# A Nanobody on a WD40 Repeat Surface: Reading One Interface Side Chain by Side Chain

## The surface and the loops that cover it

The surface covered by the binder is a shallow patch of strands and loops. Its floor is greasy, built from methionines, a tryptophan and a valine. Along one side runs a flexible loop rich in glycine, followed by a tyrosine and a proline. Charged residues, both arginines and acids, stand around the rim. The target is a WD40 repeat domain-containing protein from Caulobacteraceae, and the sequence shown may be only one domain of it. Proteins of this family typically fold into ring-shaped β-propellers.

Target sequence: YKWGGSHTAVAWSPDGAFLITARQDNQLHGWRLTDVRDMRMGGYPSKIRNLAFLSKGQLLATPGAQGAVLWPFVGANGPMGREATEIGFDQSAMVALVAARPAHGRLVAGLDDGRVWVADPTAQGLDFVRADKGAAITALALSPDGRQVAWADEDGEAAVAEVGQ

The binder is a nanobody, a single antibody domain that makes contact largely through three loops, CDR1, CDR2 and CDR3.

Starting design: QVQLVESGGGLVQAGGSLRLSCAASGRTDSLNKMAWFRQAPGKEREFVAAVTWSGSTDYADSVKGRFTISRDNAKNTVFLQMNSLKPEDTAVYYCAAGLGRFMFLDEGTYDYWGQGTQVTVSS

Backbone model:
């Protein structure tokens, strides 16, 4: 099989059952690998720069919208027939990057206005670890144990912060 | 409640054009996407084109470059401009609308459906 266009990211689901790509035309294109059934997920107003699985592979988080977009990857069909949700929606900025660990339920978002927040998708509210607006976030990572967040911005600043409980 | 009414279908010769309209009424402020699907006789219903709240669009590969979906600024009407029509475009065209913002191709994510309008493309 073939797919066209430029791509910005690729990831396997943690169980290896799905391959997901992000395209420069602001869509996801993925496959269920058991039968090579493909799927397309769109509606993103901006570029999807990376992909992050969390919650034991049950959720895929993406940037590319005014909130972090969450796709359900439960059961044999994954996101097929299901709609994504959004957390941390803010009209004033786009999520530029996300970070997570497959084994944990913690999600981090880096915004194009320089803010960084942390959330648990199953709980209410966001914890901002960088609350002041400034240079856009250009790199983002969550430590292996999920307790620290690192970022870098367009001004060349880099930092690490502790993540709350 | 949302109601969708399609119009603009008809008979056209191959190579011709048609413009379909879908008017939404009722509680339309919660709609986040609108789309066209089509069903030819003896075939399953298939995705044609969609437009989101942000103006993002997507198209089936078979209609890219020939069809254009657009939305009125008032956001109660969606249009499908169909150019360079082929006999294989013959189908009933359905307007659909959904509360979700991101899954376009899967008809199961659309909450409201119109009754359909017939498009027939003759050789």
């Amino acid at each position: 099989y073939k797919w066209g266009g430029s791509h910005t990211a690729v990831a396997w689901s943690p169980d290896g059952a799905f391959l997901i790509t992000a395209r420069q035309d602001n869509q996801l294109h993925g496959w269920r690998l058991t039968d090579v059934r493909d799927m397309r997920m769109g509606g993103y107003p901006s570029k999807i720069r990376n992909l992050a699985f969390l919650s034991k592979g049950q959720l895929l988080a993406t940037p590319g919208a005014q909130g972090a977009v969450l796709w359900p990857f439960v059961g044999a069909n994954g996101p097929m027939g299901r709609e994504a949700t959004e957390i941390g929606f803010d009209q004033s900025a786009m999520v530029a990057l996300v970070a997570a660990r497959p084994a944990h339920g913690r999600l981090v978002a880096g915004l194009d206005d320089g803010r960084v927040w942390v959330a648990d998708p199953t709980a209410q509210g966001l914890d901002f670890v960088r609350a002041d607006k400034g240079a856009a976030i250009t790199a983002l990572a969550l430590s292996p144990d999920g307790r620290q967040v690192a970022w870098a911005d367009e001004d060349g600043e880099a930092a690490v912060a502790e993540v709350g409980q | 409640q949302v109601q969708l009414v399609e119009s603009g279908g008809g008979l056209v010769q191959a190579g011709g054009s048609l413009r379909l309209s879908c008017a939404a009424s009722g509680r339309t402020d919660s709609l986040n996407k609108m789309a066209w699907f089509r069903q030819a006789p003896g075939k399953e219903r298939e995705f044609v084109a969609a437009v989101t709240w942000s103006g993002s669009t997507d198209y089936a590969d078979s209609v890219k470059g020939r069809f254009t979906i657009s939305r009125d600024n008032a956001k109660n009407t969606v249009f499908l401009q169909m150019n360079s029509l082929k006999p294989e475009d013959t189908a009933v065209y359905y307007c659909a609308a959904g509360l979700g913002r991101f899954m376009f191709l899967d008809e199961g994510t659309y909450d409201y459906w119109g009754q359909g309008t017939q498009v027939t493309v003759s050789s």

Both chains are numbered sequentially along the sequences shown, not by an antibody scheme. Every structure and outcome described here was computed by a structure prediction model; none has been tested at the bench.

In the starting model, CDR3 did most of the work. Binder F102 sat among target G43, Y44, A65, V69, W71, A84 and E86, while binder M103 lay against target M41 and W71. At the rim, binder K33, R101 and D61 formed salt bridges with target E83, E86 and R40 respectively. In CDR2, binder S56 and D58 hydrogen-bonded to the backbone of target Y44 and to target Q27. Each variant below was built on the template, meaning the best design up to that point.

## The CDR1 edge and the far end of CDR3

The first variant combined K to M at position 33, in CDR1, with G to D at position 108, late in CDR3. K33 had held a salt bridge with target E83, whereas G108 had no steady contact with the target. The variant scored above the starting design and became the template. M33 merely grazed target G42 and G43, and D108 still touched nothing. Elsewhere, binder F104 now reached target W71 and P79. Losing a salt bridge does not explain a gain, and the two replacements were not separated, so the cause stays open.

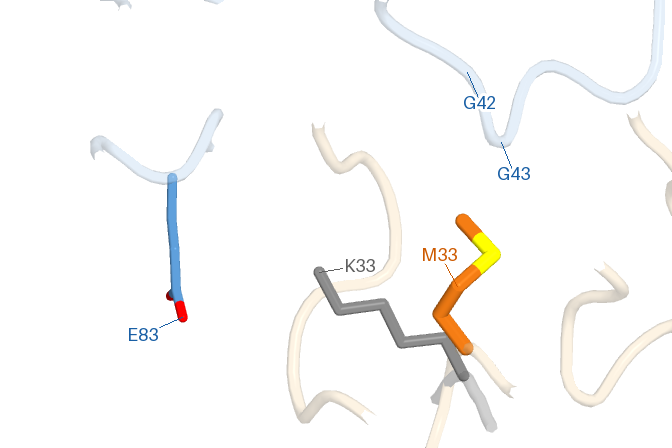
Close-up of K to M at position 33, with the old side chain in gray, the new one in orange and target residues G42, G43 and E83 in blue. Throughout, dashed lines are the polar contacts of just the one model drawn; the text counts only contacts that most of the models share.

## The tip of CDR3

The next variant changed F to V at position 104, at the tip of CDR3. In the template, F104 spread across target M39, M41, W71, P79 and M80. The modelled interaction became stronger with V, and the replacement was carried forward. V104 kept only the packing against target P79, but its backbone now paired with that of target R82. Binder F102 gained a similar backbone pairing with target A84, and binder T109 now packed on target R82. A likely reading is that a smaller hydrophobic side chain let the loop settle closer to the target's backbone.

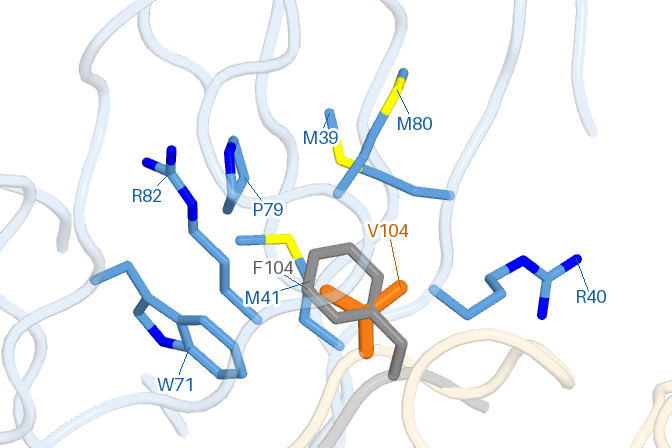
Close-up of F to V at position 104, near target residues M39, R40, M41, W71, P79, M80 and R82.

A double variant then placed N at position 102 in place of F and returned position 104 from V to F. F102 was the template's broadest contact, lying against target G43, Y44, A65, V69, W71, A84 and E86, while V104 supplied the P79 packing and the R82 backbone pairing. This variant fell far below the template, which stayed as it was. The model could not place the binder reliably, so its new contacts cannot be read. A small polar side chain is a poor substitute for an aromatic ring in a greasy site, which may be part of the reason, but the test did not separate the two changes.

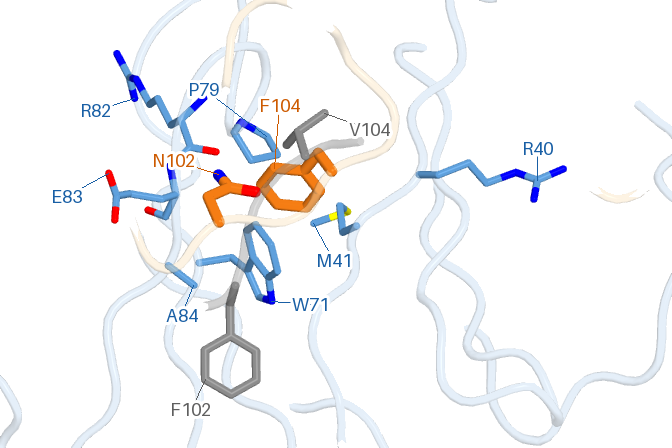
Close-up of F to N at position 102 and V to F at position 104, with the variant laid onto the earlier design's pose, near target residues R40, M41, W71, P79, R82, E83 and A84.

Another pair replaced M with N at position 103 and T with Q at position 109. M103 had been paired through its backbone with target G42, and T109 had packed on target G81 and R82. Computed binding went down sharply, and the template was kept. Both newcomers did find polar partners: N103 hydrogen-bonded to the backbone of target R82 and packed on W71, and Q109 hydrogen-bonded to the backbone of target G81. In exchange, the loop lost the pairing of binder F102 with target A84 and the packing of binder V104 on target P79. The new hydrogen bonds probably did not repay that disruption, though either replacement could have caused it.

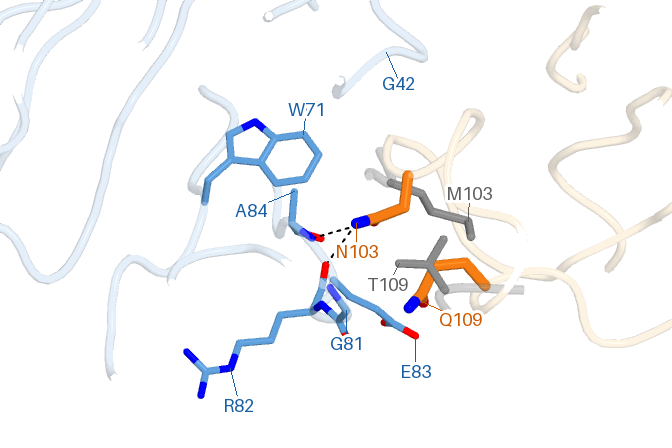
Close-up of M to N at position 103 and T to Q at position 109, near target residues G42, W71, G81, R82, E83 and A84.

## The flanks of CDR3

Attention moved to the start of CDR3 with L to R at position 99, joined by L to I at position 31 in CDR1. L99 just brushed target E83, and L31 had no steady contact. The pair outperformed the template in silico and replaced it. I31 remained out of contact, and R99 was still only lightly in touch with target E83. A positive side chain near an acid is favorable chemistry, which may have helped, but the contribution of I31 was not isolated.

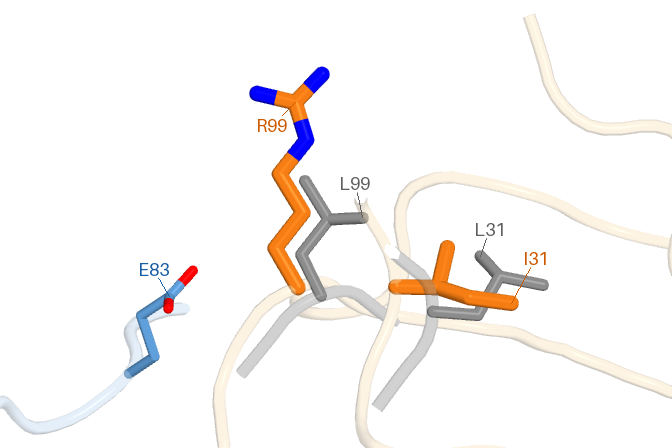
Close-up of L to R at position 99 and L to I at position 31, near target residue E83.

At the other end of the loop, D became K at position 111, where the aspartate had no steady contact with the target. The variant ranked better than the template and took its place. K111 made no steady contact either, so the interface contacts offer no explanation for the improvement.

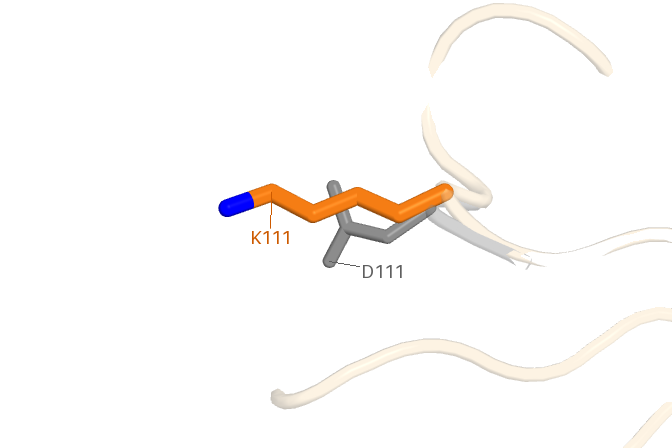
Close-up of D to K at position 111, where no target residue is close enough to be drawn.

## CDR2 along the G43–P45 loop

Two CDR2 replacements were made together, S to G at position 54 and S to N at position 56. S54 had no steady contact, while S56 lightly touched target G43, Y44 and P45. The variant scored level with the template, which was retained. G54 remained idle. N56 hydrogen-bonded to the backbone of target G43 and packed on Y44 and P45, a fuller set of contacts that brought no predicted benefit.

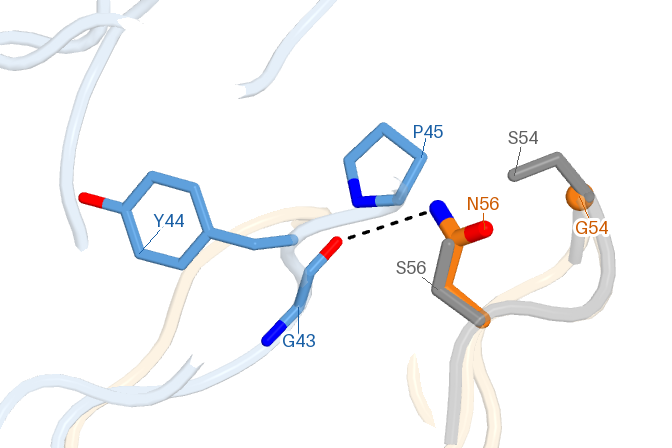
Close-up of S to N at position 56 and S to G at position 54, near target residues G43, Y44 and P45.

The S to N replacement at position 56 was also modelled alone, starting from the same light contact with target G43, Y44 and P45. Again the score hardly moved, and the template stood. N56 formed the same hydrogen bond to the backbone of target G43 and the same packing on Y44 and P45. On its own, then, this replacement appears neutral.

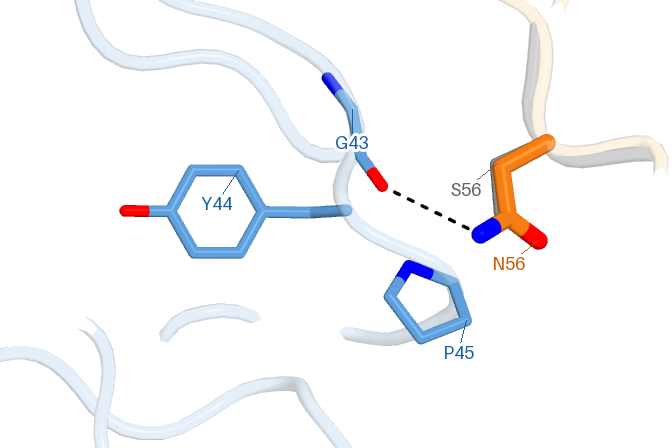
Close-up of S to N at position 56, near target residues G43, Y44 and P45.

## The greasy floor and the charged rim

A further variant enlarged two CDR3 side chains, V to L at position 104 and T to Y at position 109. By this stage V104 packed on target W71 and P79 and paired through its backbone with target R82; T109 packed on target G81 and R82. The modelled interaction was far weaker, and the template was unchanged. L104 did touch more of the floor, namely target M39, M41, W71, P79 and M80, and Y109 packed on M80. The backbone pairing with R82 disappeared, however, as did the salt bridge between binder D61 and target R40. Extra bulk may have pushed the loop out of place, although the blame cannot be divided between the two positions.

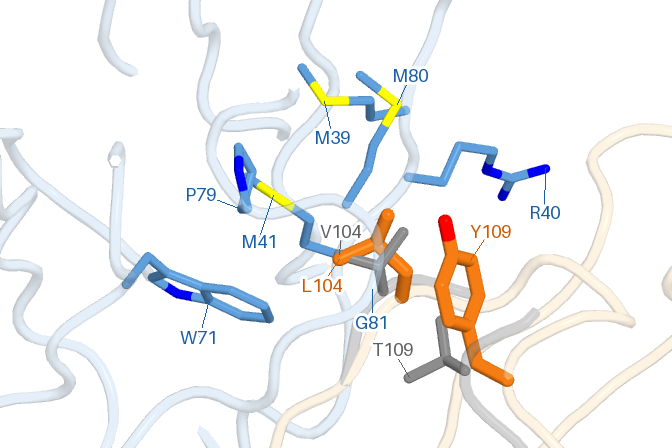
Close-up of V to L at position 104 and T to Y at position 109, near target residues M39, R40, M41, W71, P79, M80 and G81.

At the rim, R was exchanged for T at position 101, removing the partner of a salt bridge with target E86. The outcome was a near tie, and R101 stayed in the template. T101 only skimmed target G42 and G43. The model also lost two contacts with target E83, the salt bridge from binder R99 and the hydrogen bond from the backbone of binder G100. These exposed polar contacts may therefore add little to the prediction, since losing them together cost almost nothing.

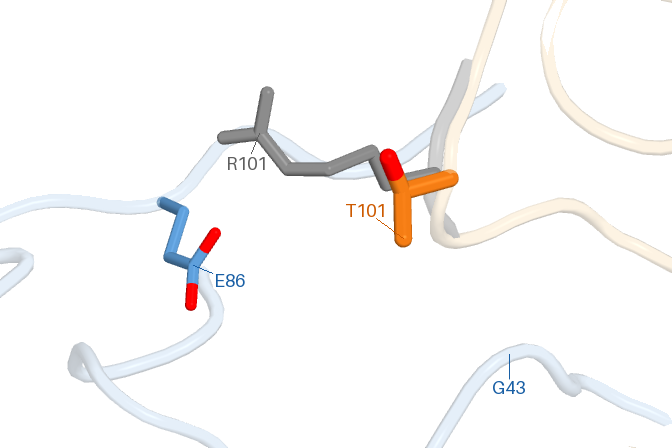
Close-up of R to T at position 101, near target residues G43 and E86.

## CDR2 and the center of CDR3

Position 56 was next changed from S to G, removing the side chain that had lightly touched target G43, Y44 and P45. This single replacement ranked far worse, and S56 was kept. G56 had no steady contact, and the salt bridge between binder R99 and target E83 was also lost. That bridge had vanished with T101 at little cost, so it is unlikely to be the whole story. Glycine's missing side chain and greater flexibility may matter more here.

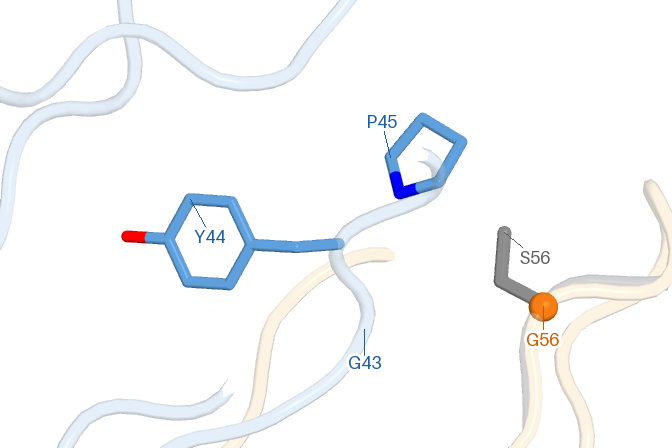
Close-up of S to G at position 56, near target residues G43, Y44 and P45.

Position 102 was then tested alone, with L in place of the F that filled the center of the interface. The variant came out about even, leaving F102 in the template. L102 still packed on target G43, Y44, V69, W71 and E86 and kept the backbone pairing with A84, giving up only the side-chain packing on A65 and A84. A large hydrophobic side chain seems to suffice at this spot, aromatic or not.

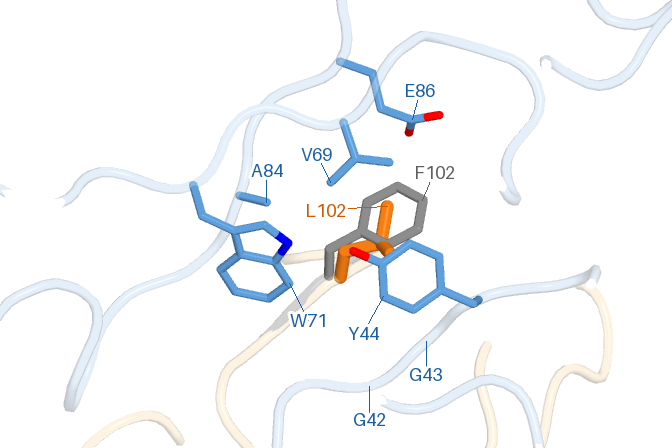
Close-up of F to L at position 102, near target residues G42, G43, Y44, V69, W71, A84 and E86.

The next variant paired Y to N at position 59 with V to Y at position 104. Y59 had only grazed target Q27, while V104 packed on target W71 and P79 and paired with the R82 backbone. In silico, the pair badly underperformed the template, which was kept. N59 grazed Q27 as before. Y104 kept the R82 pairing but shifted its packing to target M39 and M80, and binder D58 lost its hydrogen bond to Q27. A bulky side chain with a polar end may fit poorly at position 104, but the role of N59 was not isolated.

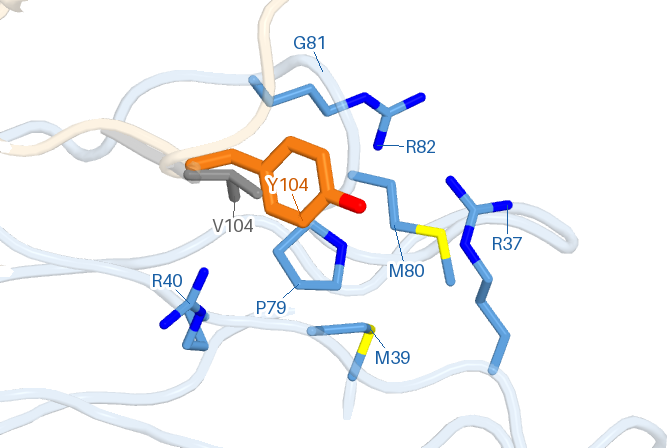
Close-up of V to Y at position 104, near target residues R37, M39, R40, P79, M80, G81 and R82.

Another double replacement put R in place of S at position 56 and V in place of F at position 102. It altered the light CDR2 contact with target G43, Y44 and P45 together with the central packing of F102. The result was a steep drop, and the template remained. The binder's position could not be modelled with confidence, so no new contacts can be described. V fills less space than F or L, and R brings both bulk and charge; either could be responsible.

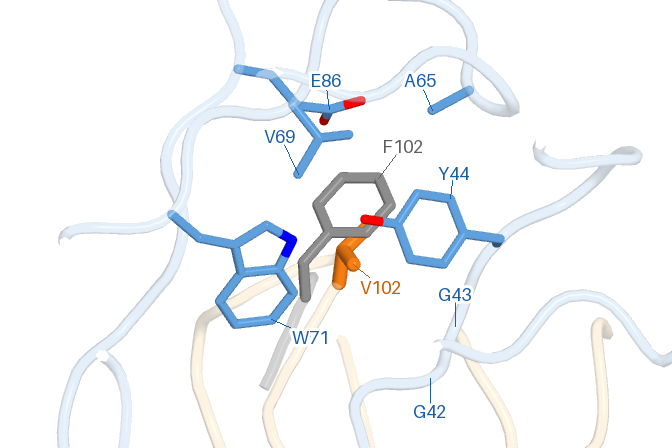
Close-up of F to V at position 102, near target residues G42, G43, Y44, A65, V69, W71 and E86.

In CDR2, S to N at position 56 was then combined with D to N at position 58. D58 had hydrogen-bonded to target Q27 and to the backbone of target G43, and had packed on G42. Computed binding was essentially level, and the template did not change. N56 again reached the backbone of G43, while N58 hydrogen-bonded to the backbones of target N26 and G43. The salt bridge from binder D61 to target R40 was lost, but binder D106 gained a hydrogen bond to the R40 backbone. Asparagine can also hydrogen-bond, which may be why the loss of charge at position 58 was tolerated.

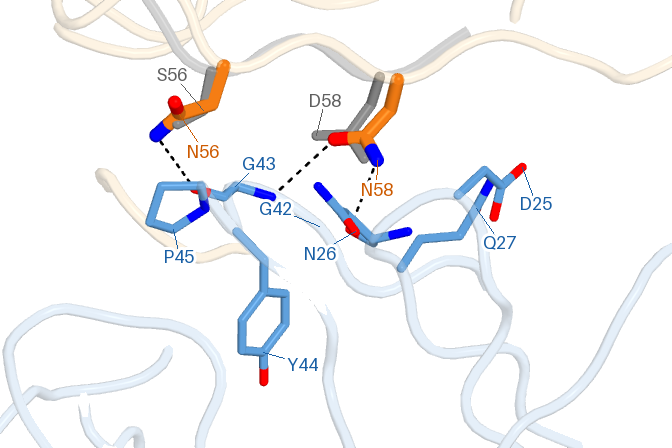
Close-up of D to N at position 58 and S to N at position 56, near target residues D25, N26, Q27, G42, G43, Y44 and P45.

The same S to N change at position 56 was joined by G to V at position 100, where the glycine's backbone had hydrogen-bonded to target E83. This variant scored far below the template, which was left intact. V100 packed on E83 instead of making that hydrogen bond, and N56 kept its packing on target Y44 and P45 but not its bond to G43. Because N56 alone had been neutral, suspicion falls on V100, whose added bulk may not suit the loop.

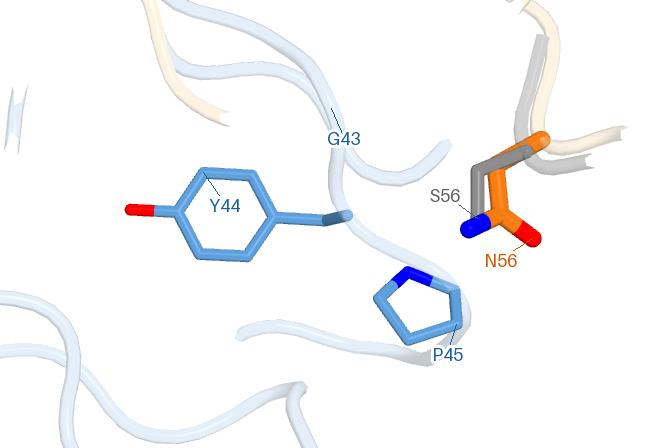
Close-up of S to N at position 56, near target residues G43, Y44 and P45.

One more pair exchanged T for S at position 52 and V for N at position 104. T52 had packed on target G43, and V104 held its place against W71 and P79 while pairing with the R82 backbone. Predicted binding became much weaker, and neither replacement was adopted. S52 lost its contact. N104 kept the R82 pairing, hydrogen-bonded to the backbone of target P79 and packed on M80. A polar side chain beside a greasy floor is a plausible liability, though the loss at position 52 may have contributed.

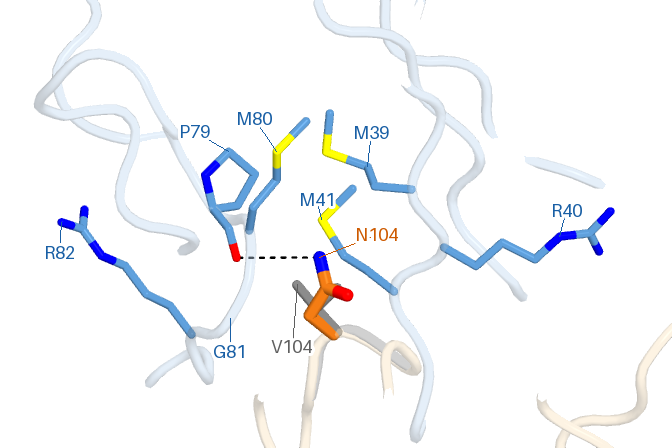
Close-up of V to N at position 104, near target residues M39, R40, M41, P79, M80, G81 and R82.

## The assembled interface

The best design carried I31, M33, R99, V104, D108 and K111, and it ranked far above the starting design. In its final model, binder R99 formed a salt bridge with target E83.

Final design: QVQLVESGGGLVQAGGSLRLSCAASGRTDSINMMAWFRQAPGKEREFVAAVTWSGSTDYADSVKGRFTISRDNAKNTVFLQMNSLKPEDTAVYYCAAGRGRFMVLDEDTYKYWGQGTQVTVSS

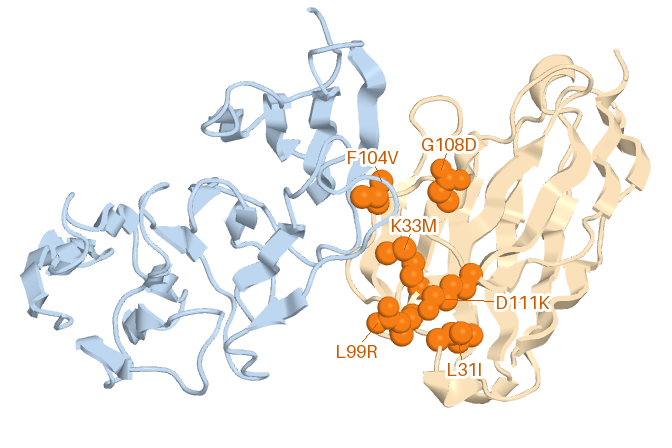
The whole final complex, with the target in pale blue, the binder in pale orange and the side chains that differ from the start shown as orange spheres.

## What this target wants from a binder

The predictions favor a greasy center with a closely fitted loop around it. Position 102 carries the broadest contact and calls for a large hydrophobic side chain: F and L scored alike, while N and V appeared only in failing pairs. Position 104 favors compact, hydrophobic V. It surpassed F in a direct comparison, and L, Y and N all came with large losses, though always beside a second change. Touching more of the target's methionines there did not help by itself.

In CDR2, position 56 needs a small side chain, with S and N equivalent and G strongly disfavored; R remains doubtful because it was tested only alongside V102. Position 58 accepts D or, beside N56, N, both able to hydrogen-bond. Position 100 is best left as G.

The charged rim is more forgiving. R99 arrived with an improvement and R101 could become T at little cost, so the predictions suggest securing the hydrophobic center before adding salt bridges. They also advise caution with polar replacements at positions 103 and 109, where new hydrogen bonds accompanied a large loss. Finally, the gain from K111, which touches nothing on the target, is a reminder that a list of contacts does not explain every predicted improvement.